Q: How does a binder grip a helical surface where aromatic side chains lie among charged ones, most of them positive? The target is a DUF2508 domain-containing protein from Sporosarcina, and the binder is a nanobody, numbered sequentially.

Target: MIKEAVSRKSKLKRIFDDRLRSLMTATRDEWEQAKVIENHLDDYDQEVFIRRKITESKHFYLYKEAKARNLGRD

Starting nanobody: QVQLVETGGGLVQPGGSLRLSCAASGFTFFLRPMGWARQVPGKGLEWVSYIDIVGDTYYQDSVKGRFTISRDNAKSTVYLQMNSLKPEDTAVYYCATDDGFGRLDFENASWGQGTQVTVSS

Computed backbone of the complex, before any changes:
């Protein structure tokens, strides 16, 4: 029972960390795409700017979580 | 692919200053941590400093308070301002990056060609 509880806790941590990596990859790709679009415009576009700021904030939020959890490569 | 070109090395007297620059290309610069490592004669490669994507900076104890890392995402360039230089800072300095999240993994990093810094009377 104690060994099973410890093993289950370790598995849940690994599952959470894997999901965090997936979310960080997705938000990074969204942020990169939004930045590329913004950089290709000649004139200011408020919707493009706001989209880039939203995607940036989402990725930065997850990046801070990864730092707090000491997320490694594996 | 990943290309990192260091400049700004040279000969300087103890107590002097140098500013290293690293021009980056072949990857999306603002998405990656950037850093500096050095090859000290007779010692292995050691990390010096890195800066992450949110702008947080990290320094090896021996350079804290003397060295400042910064980045300019618009120019795809990372800098190392080195003040109060000492003879033990003599090394080839390398710019580095990796494709992971979080801290820069210097053991798995991509590296530039290096720039020589010599601190001597």
């Amino acid at each position: 029972m104690i060994k099973e509880a410890v093993s289950r806790k370790s598995k849940l941590k690994r599952i959470f960390d894997d999901r965090l990596r997936s979310l960080m990859t997705a938000t990074r790709d969204e942020w990169e795409q939004a930045k590329v679009i913004e950089n290709h415009l000649d004139d200011y576009d408020q919707e493009v700017f706001i989209r880039r700021k939203i995607t940036e904030s989402k990725h930065f939020y997850l990046y801070k979580e990864a730092k707090a959890r000491n997320l490694g490569r594996d | 692919q990943v290309q990192l070109v260091e400049t700004g090395g040279g000969l300087v007297q103890p107590g002097g200053s140098l500013r290293l620059s690293c021009a980056a290309s072949g990857f999306t610069f603002f998405l990656r941590p950037m850093g500096w490592a050095r090859q000290v004669p007779g010692k292995g490669l050691e990390w010096v400093s890195y800066i992450d994507i949110v702008g947080d900076t990290y320094y090896q104890d021996s350079v804290k308070g003397r060295f400042t890392i910064s980045r300019d995402n618009a120019k795809s360039t990372v800098y190392l301002q080195m003040n109060s230089l000492k003879p033990e800072d003599t090394a080839v300095y390398y710019c580095a990056t990796d494709d992971g999240f979080g801290r820069l993994d210097f053991e798995n990093a991509s590296w530039g060609q290096g720039t020589q810094v010599t601190v001597s009377s």

A: It has to cover the nonpolar patches while accommodating the charges around them. All structures and binding changes here are computed, and none is confirmed by measurement.

Q: The starting nanobody is the reference until something beats it. What does the substitution D105G do?

A: Binder Asp105 only grazes target Arg73, yet predicted affinity decreases sharply, and no reliable pose emerges. The contacts don't explain this; glycine may loosen the CDR3 loop.

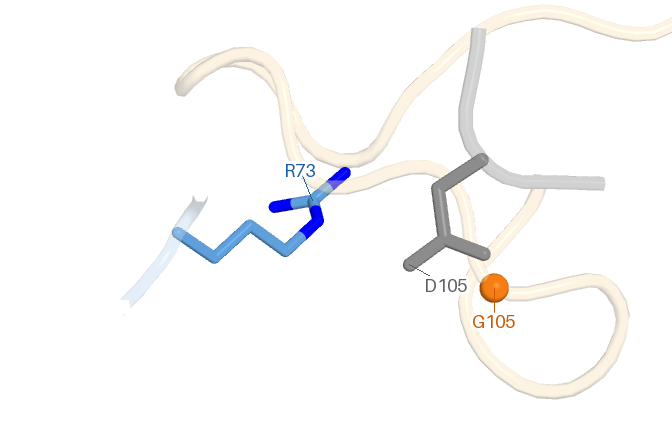
D105G overlaid on the reference pose near target Arg73, with the old side chain gray, the new orange and the target blue. Only one of the repeated predictions is pictured each time, with dashes for its possible hydrogen bonds; the text counts only contacts that most of the models share.

Q: And V54P, in CDR2?

A: Binder Val54 rests on target Phe60 and Tyr63. The variant ranks worse and cannot be placed confidently. Proline may distort the backbone facing these rings.

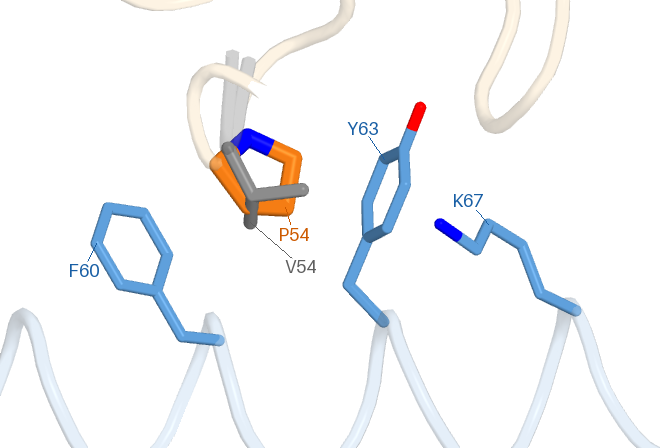
V54P beside target Phe60, Tyr63 and Lys67.

Q: What about L31D, D52W and G102W together?

A: Binder Leu31 lies against target Arg28, Trp31 and Glu32. Binder Asp52 touches target Tyr63 and pairs with Lys67, while binder Gly102 hydrogen-bonds to that tyrosine through its backbone. This is a poorer predicted binder, with an uncertain pose. Losing the salt bridge or a nonpolar contact could be responsible.

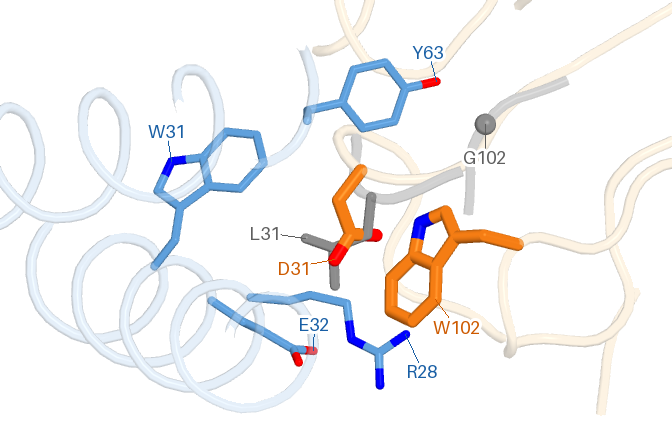
G102W and L31D overlaid on the reference pose, with target Arg28, Trp31, Glu32 and Tyr63.

Q: D52S with F101L?

A: Binder Asp52 holds target Lys67, and binder Phe101 covers target Met24, Thr25 and Arg28. The pair is far inferior by the score and yields no dependable pose. Serine cannot form the salt bridge, though leucine may share the blame.

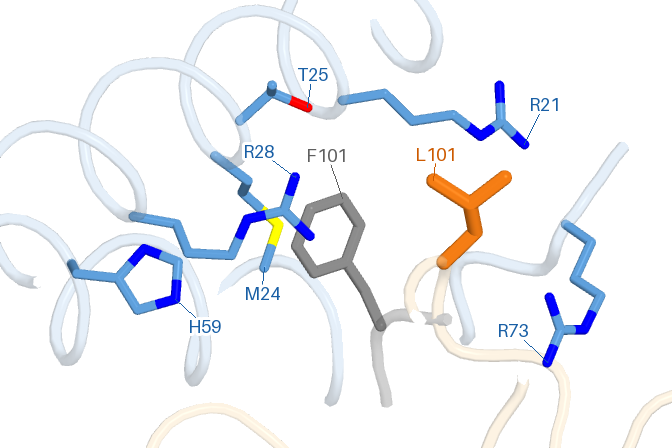
F101L overlaid on the reference pose, near target Met24, Thr25 and Arg28.

Q: How do F30Y, L31P, D98W and F101Q fare?

A: Binder Phe30 lies on target Trp31 and Lys35, and binder Asp98 pairs with target Arg73; the binder's Leu31 and Phe101 flank target Arg28. Predicted affinity decreases, and the pose is unresolved. Lost charge pairing and disturbed packing are both plausible causes.

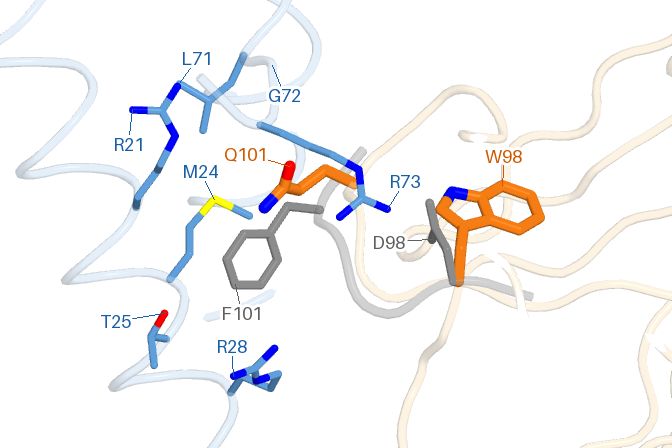
F101Q and D98W overlaid on the reference pose, near target Met24, Arg28 and Arg73.

Q: Suppose the step is T28K, F30E, D52Q and G100W.

A: Binder Thr28 hydrogen-bonds to target Glu32, and binder Gly100 brushes target Arg73; the binder's Phe30 and Asp52 meet target Trp31 and Lys67, respectively. The design ranks much worse, without a trustworthy pose. It gives up both an aromatic contact and a salt bridge, so the cause is ambiguous.

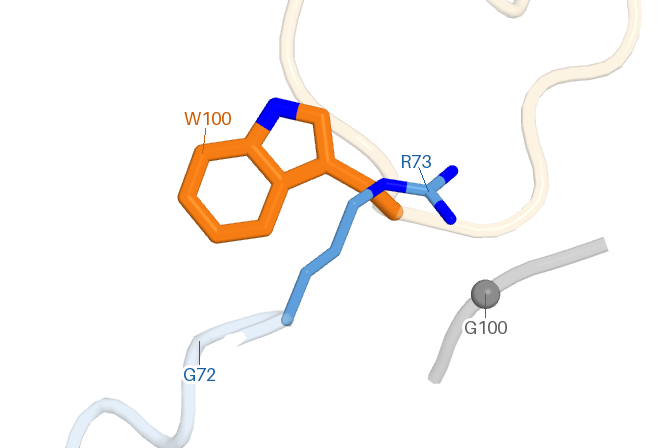
G100W overlaid on the reference pose, by target Gly72 and Arg73.

Q: What happens with V54L?

A: Binder Val54 sits on target Phe60 and Tyr63. Leucine makes a better predicted binder, which becomes the reference. It keeps both rings and reaches target Lys64, probably because the longer side chain covers more nonpolar surface. Binder Asp99 also gains a backbone hydrogen bond to target Arg28.

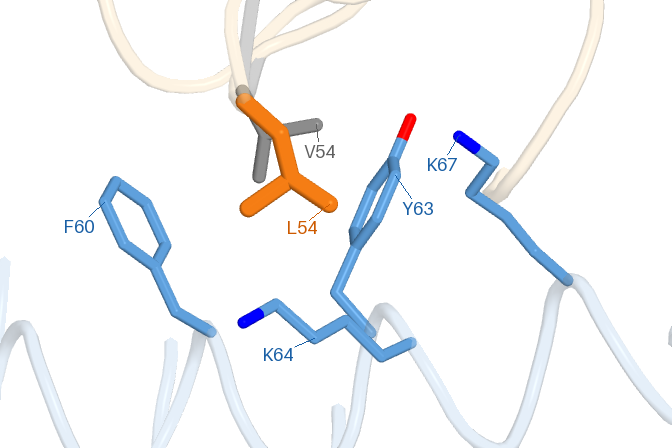
V54L with target Phe60, Tyr63 and Lys64.

Q: Next, T28P, I53F, F101L and N108D?

A: The binder's Thr28 bonds to target Glu32, its Ile53 contacts target Phe60 and Tyr63, its Phe101 target Met24 and Arg28, and its Asn108 target Arg73. Predicted affinity decreases steeply, with no convincing pose. Phenylalanine might crowd the target's rings, but nothing isolates it.

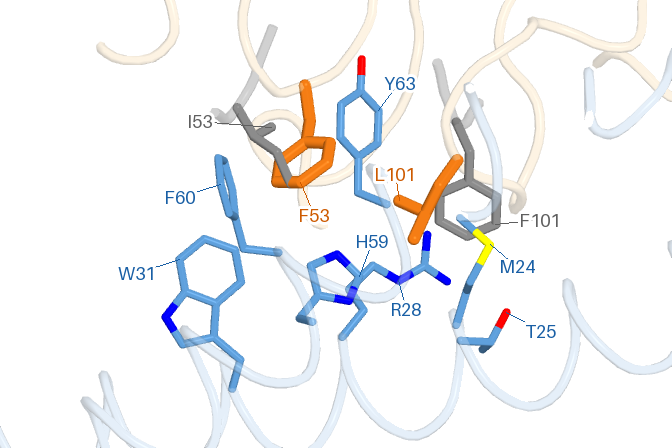
F101L and I53F near target Met24, Arg28, Phe60 and Tyr63.

Q: And L31D, F101Y and G102Y?

A: The binder's Leu31 and Phe101 lie around target Arg28, and its Gly102 backbone bonds to target Tyr63. The result is inferior by the score. Binder Tyr101 shifts toward target Arg21 and Arg73, and binder Tyr102 packs broadly, hydrogen-bonding to target Asn70 and Leu71. However, binder Asp31 sits near target Glu32, and that repulsion may outweigh the gains.

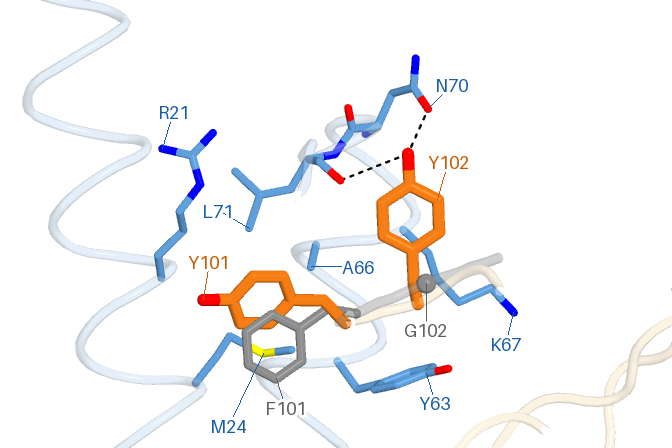
F101Y and G102Y with target Arg21, Met24, Tyr63, Asn70 and Leu71.

Q: R103P alone?

A: Binder Arg103 has no persistent target contact in this reference. The variant ranks about the same and is not kept. Proline makes no lasting contact either, so presumably little changes at the interface.

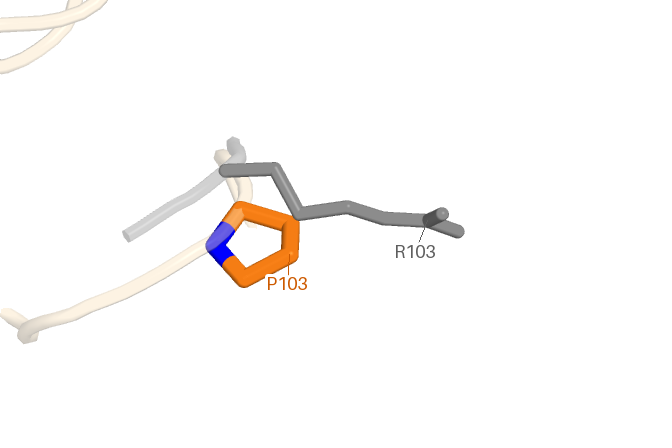
R103P, with no target residue close enough to draw.

Q: What of D56E, D98N and D99A?

A: Binder Asp56 pairs with target Lys67, binder Asp98 skims target Arg73, and binder Asp99 bonds through its backbone to target Arg28. This is a much poorer predicted binder, lacking a reliable pose. Removing two negative charges likely suits this positive surface badly.

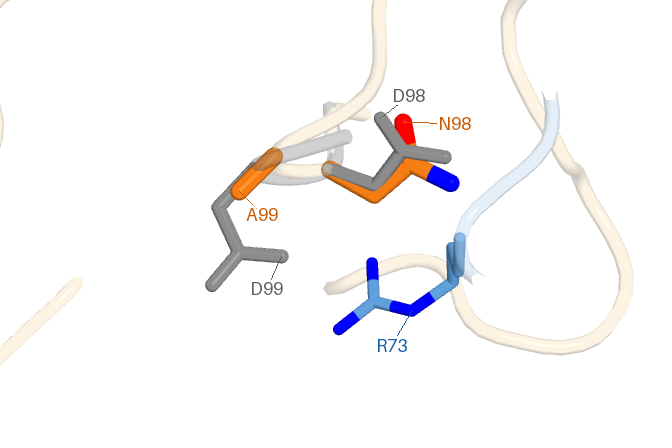
D99A and D98N overlaid on the reference pose, near target Arg73.

Q: What if F101V accompanies R103P?

A: Binder Phe101 touches target Met24 and Arg28, while binder Arg103 is free. Predicted affinity increases, and both substitutions are kept. Binder Val101 meets target Arg21, Met24, Thr25 and Arg28, and binder Pro103 settles on target Tyr63, Ala66 and Lys67. Since proline alone changes little, the compact valine may let the loop reseat.

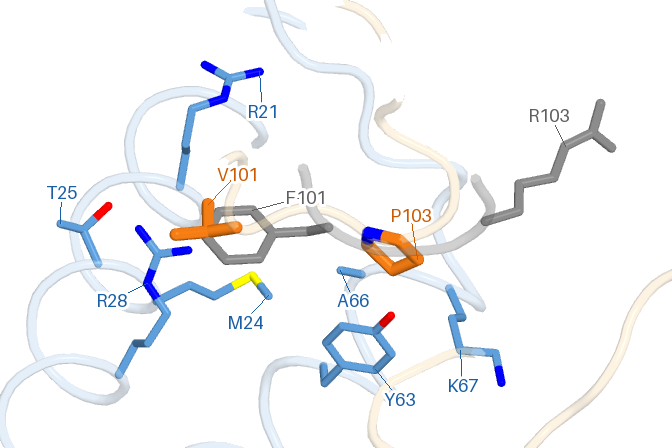
F101V and R103P with target Met24, Arg28, Tyr63, Ala66 and Lys67.

Q: Then F30Y, G100A and D105R?

A: Binder Phe30 covers target Trp31 and Lys35, binder Gly100 grazes target Arg28, and binder Asp105 has no lasting partner. The trio is superior by the score and enters the reference. The new residues behave much like the old, and binder Thr28 stops packing against target Glu32, so contacts don't explain the gain.

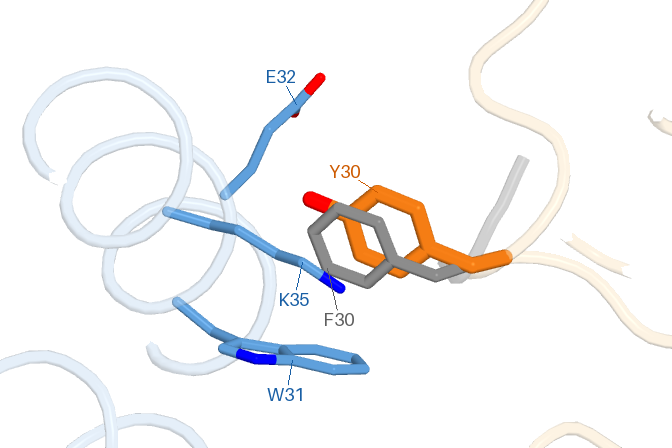
F30Y with target Trp31, Glu32 and Lys35.

Q: Y30F with R105G?

A: Binder Tyr30 rests on target Trp31 and Lys35, while binder Arg105 holds nothing steadily. The variant ranks far worse, its pose uncertain. This echoes D105G, suggesting that the loop tolerates glycine poorly here.

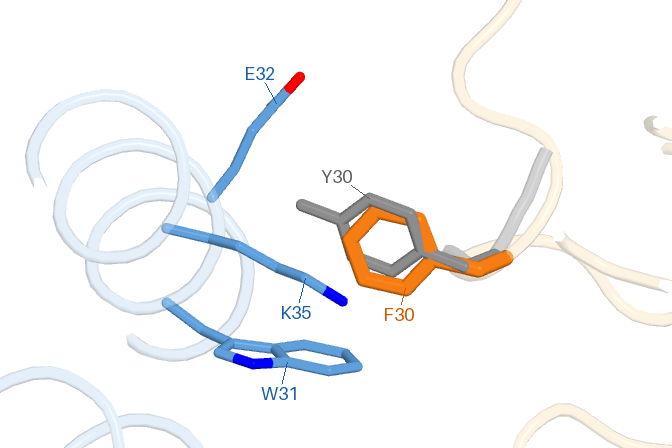
Y30F overlaid on the reference pose, with target Trp31, Glu32 and Lys35.

Q: And Y30F with L31A, P33H and L104P?

A: The binder's Tyr30 and Leu31 share target Trp31, while its Pro33 and Leu104 lightly touch target Tyr63 and Arg73, respectively. The design ranks better, and all four carry forward. Binder Phe30 adds target Glu32, binder Ala31 keeps leucine's partners, and binder His33 packs against target Tyr63, which binder Pro104 brushes. Binder Thr28 trades its hydrogen bond for packing, and binder Arg32 meets target Arg28 despite their like charges. CDR1 may fit more closely, though no single substitution can be credited.

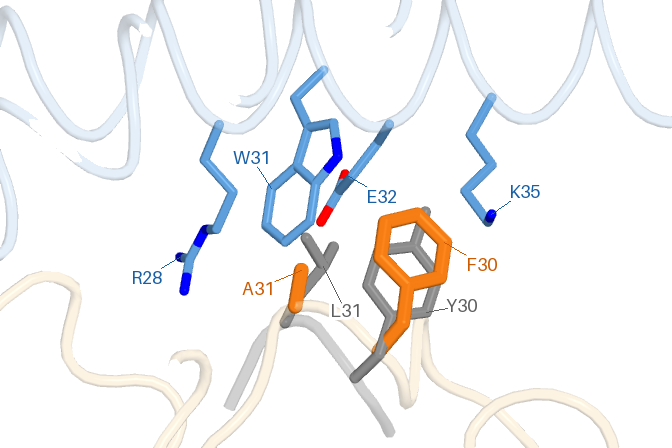
L31A and Y30F with target Arg28, Trp31, Glu32 and Lys35.

Q: What about D52G and R105Y?

A: Binder Asp52 bonds to target Tyr63 and Lys67, and binder Arg105 now hydrogen-bonds to target Asn70. Predicted affinity decreases greatly, leaving no credible pose. Two polar anchors are probably lost together.

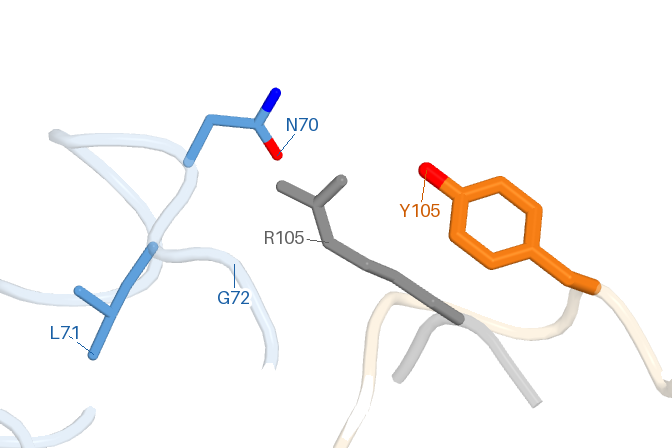
R105Y overlaid on the reference pose, near target Asn70, Leu71 and Gly72.

Q: P103G?

A: Binder Pro103 lies across target Ala66, Lys67, Asn70 and Leu71. Glycine gives a poorer predicted binder and merely grazes target Arg73. Binder Arg105 gains target Gly72 but releases Asn70, and binder Asp98 loses its salt bridge to target Arg73. In this reference, proline seems to brace the loop as well as pack.

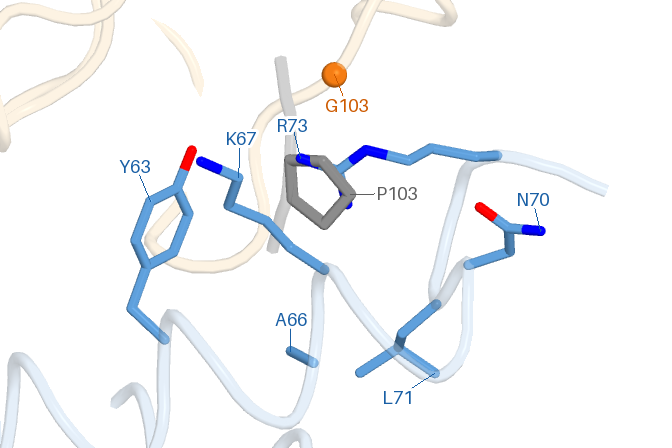
P103G with target Ala66, Lys67, Asn70, Leu71 and Arg73.

Q: How does D98G with N108D compare?

A: Binder Asp98 pairs with target Arg73, which binder Asn108 just reaches. The variant is far inferior by the score. Neither replacement holds the target, binder Arg105 releases target Asn70, and binder Arg32 stops packing on target Arg28. Apparently an acid elsewhere cannot replace that salt bridge.

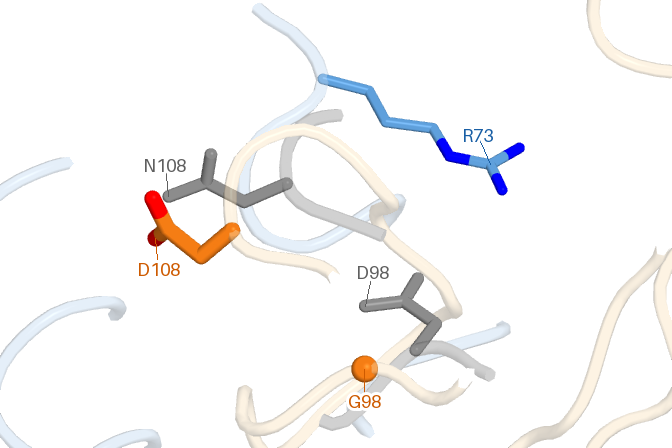
D98G and N108D near target Arg73.

Q: And R32V, I53L and D98E?

A: Binder Arg32 touches target Arg28 and pairs with Glu32, binder Ile53 rests on target Phe60 and Tyr63, and binder Asp98 holds target Arg73. The design ranks much worse. Binder Leu53 adds target Trp31, but binder Val32 and Glu98 find no steady partner, and CDR3 contacts shift. Two lost salt bridges likely outweigh the extra packing.

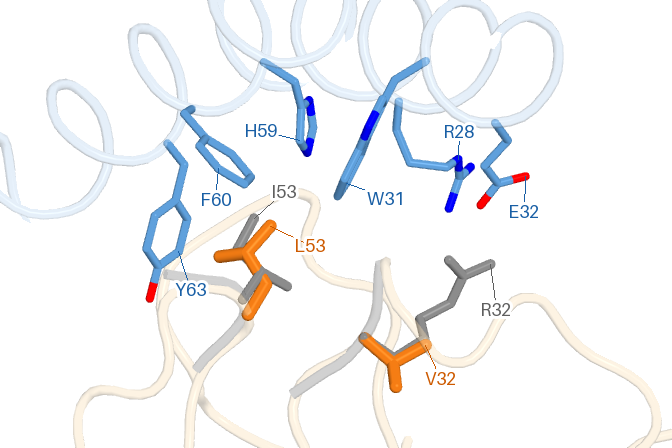
I53L and R32V with target Arg28, Trp31, Glu32, Phe60 and Tyr63.

Q: Which design is best overall?

A: The reference carrying L31A, P33H, V54L, G100A, F101V, R103P, L104P and D105R. It ranks far better than the start, with a confidently predicted interface.

Final nanobody: QVQLVETGGGLVQPGGSLRLSCAASGFTFFARHMGWARQVPGKGLEWVSYIDILGDTYYQDSVKGRFTISRDNAKSTVYLQMNSLKPEDTAVYYCATDDAVGPPRFENASWGQGTQVTVSS

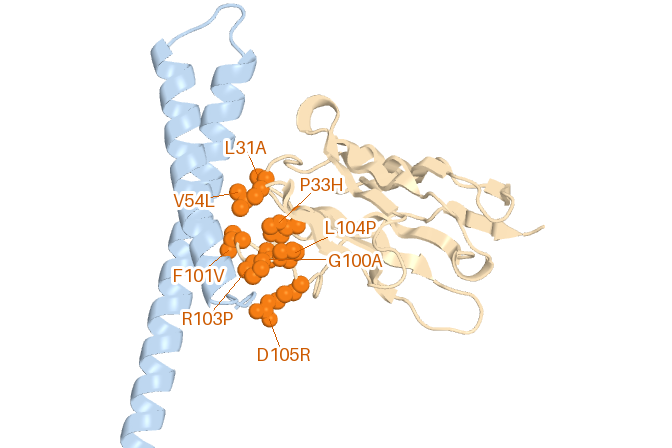
The final complex, target pale blue and binder pale orange, with changed side chains as orange spheres.

Q: What does this target want from a binder?

A: The predictions favor nonpolar packing ringed by well-placed charges. The binder's Ile53 and Leu54 cover target Phe60 and Tyr63, with its His33 alongside. An aromatic at binder position 30 and a small nonpolar residue at 31 suit target Trp31. Compact binder Val101 fits target Met24, and rigid binder Pro103 lies on the helix end near target Ala66.

Binder aspartates answer the target's positive charges: 52 and 56 for Lys67, 98 for Arg73 and 99 for Arg28. The binder's Arg32 and Arg105 engage target Glu32 and Asn70, respectively. The predictions disfavor proline at binder position 54 and glycine at 103 or 105. On evidence from combined substitutions, they also disfavor replacing those aspartates or putting an acid at binder position 31.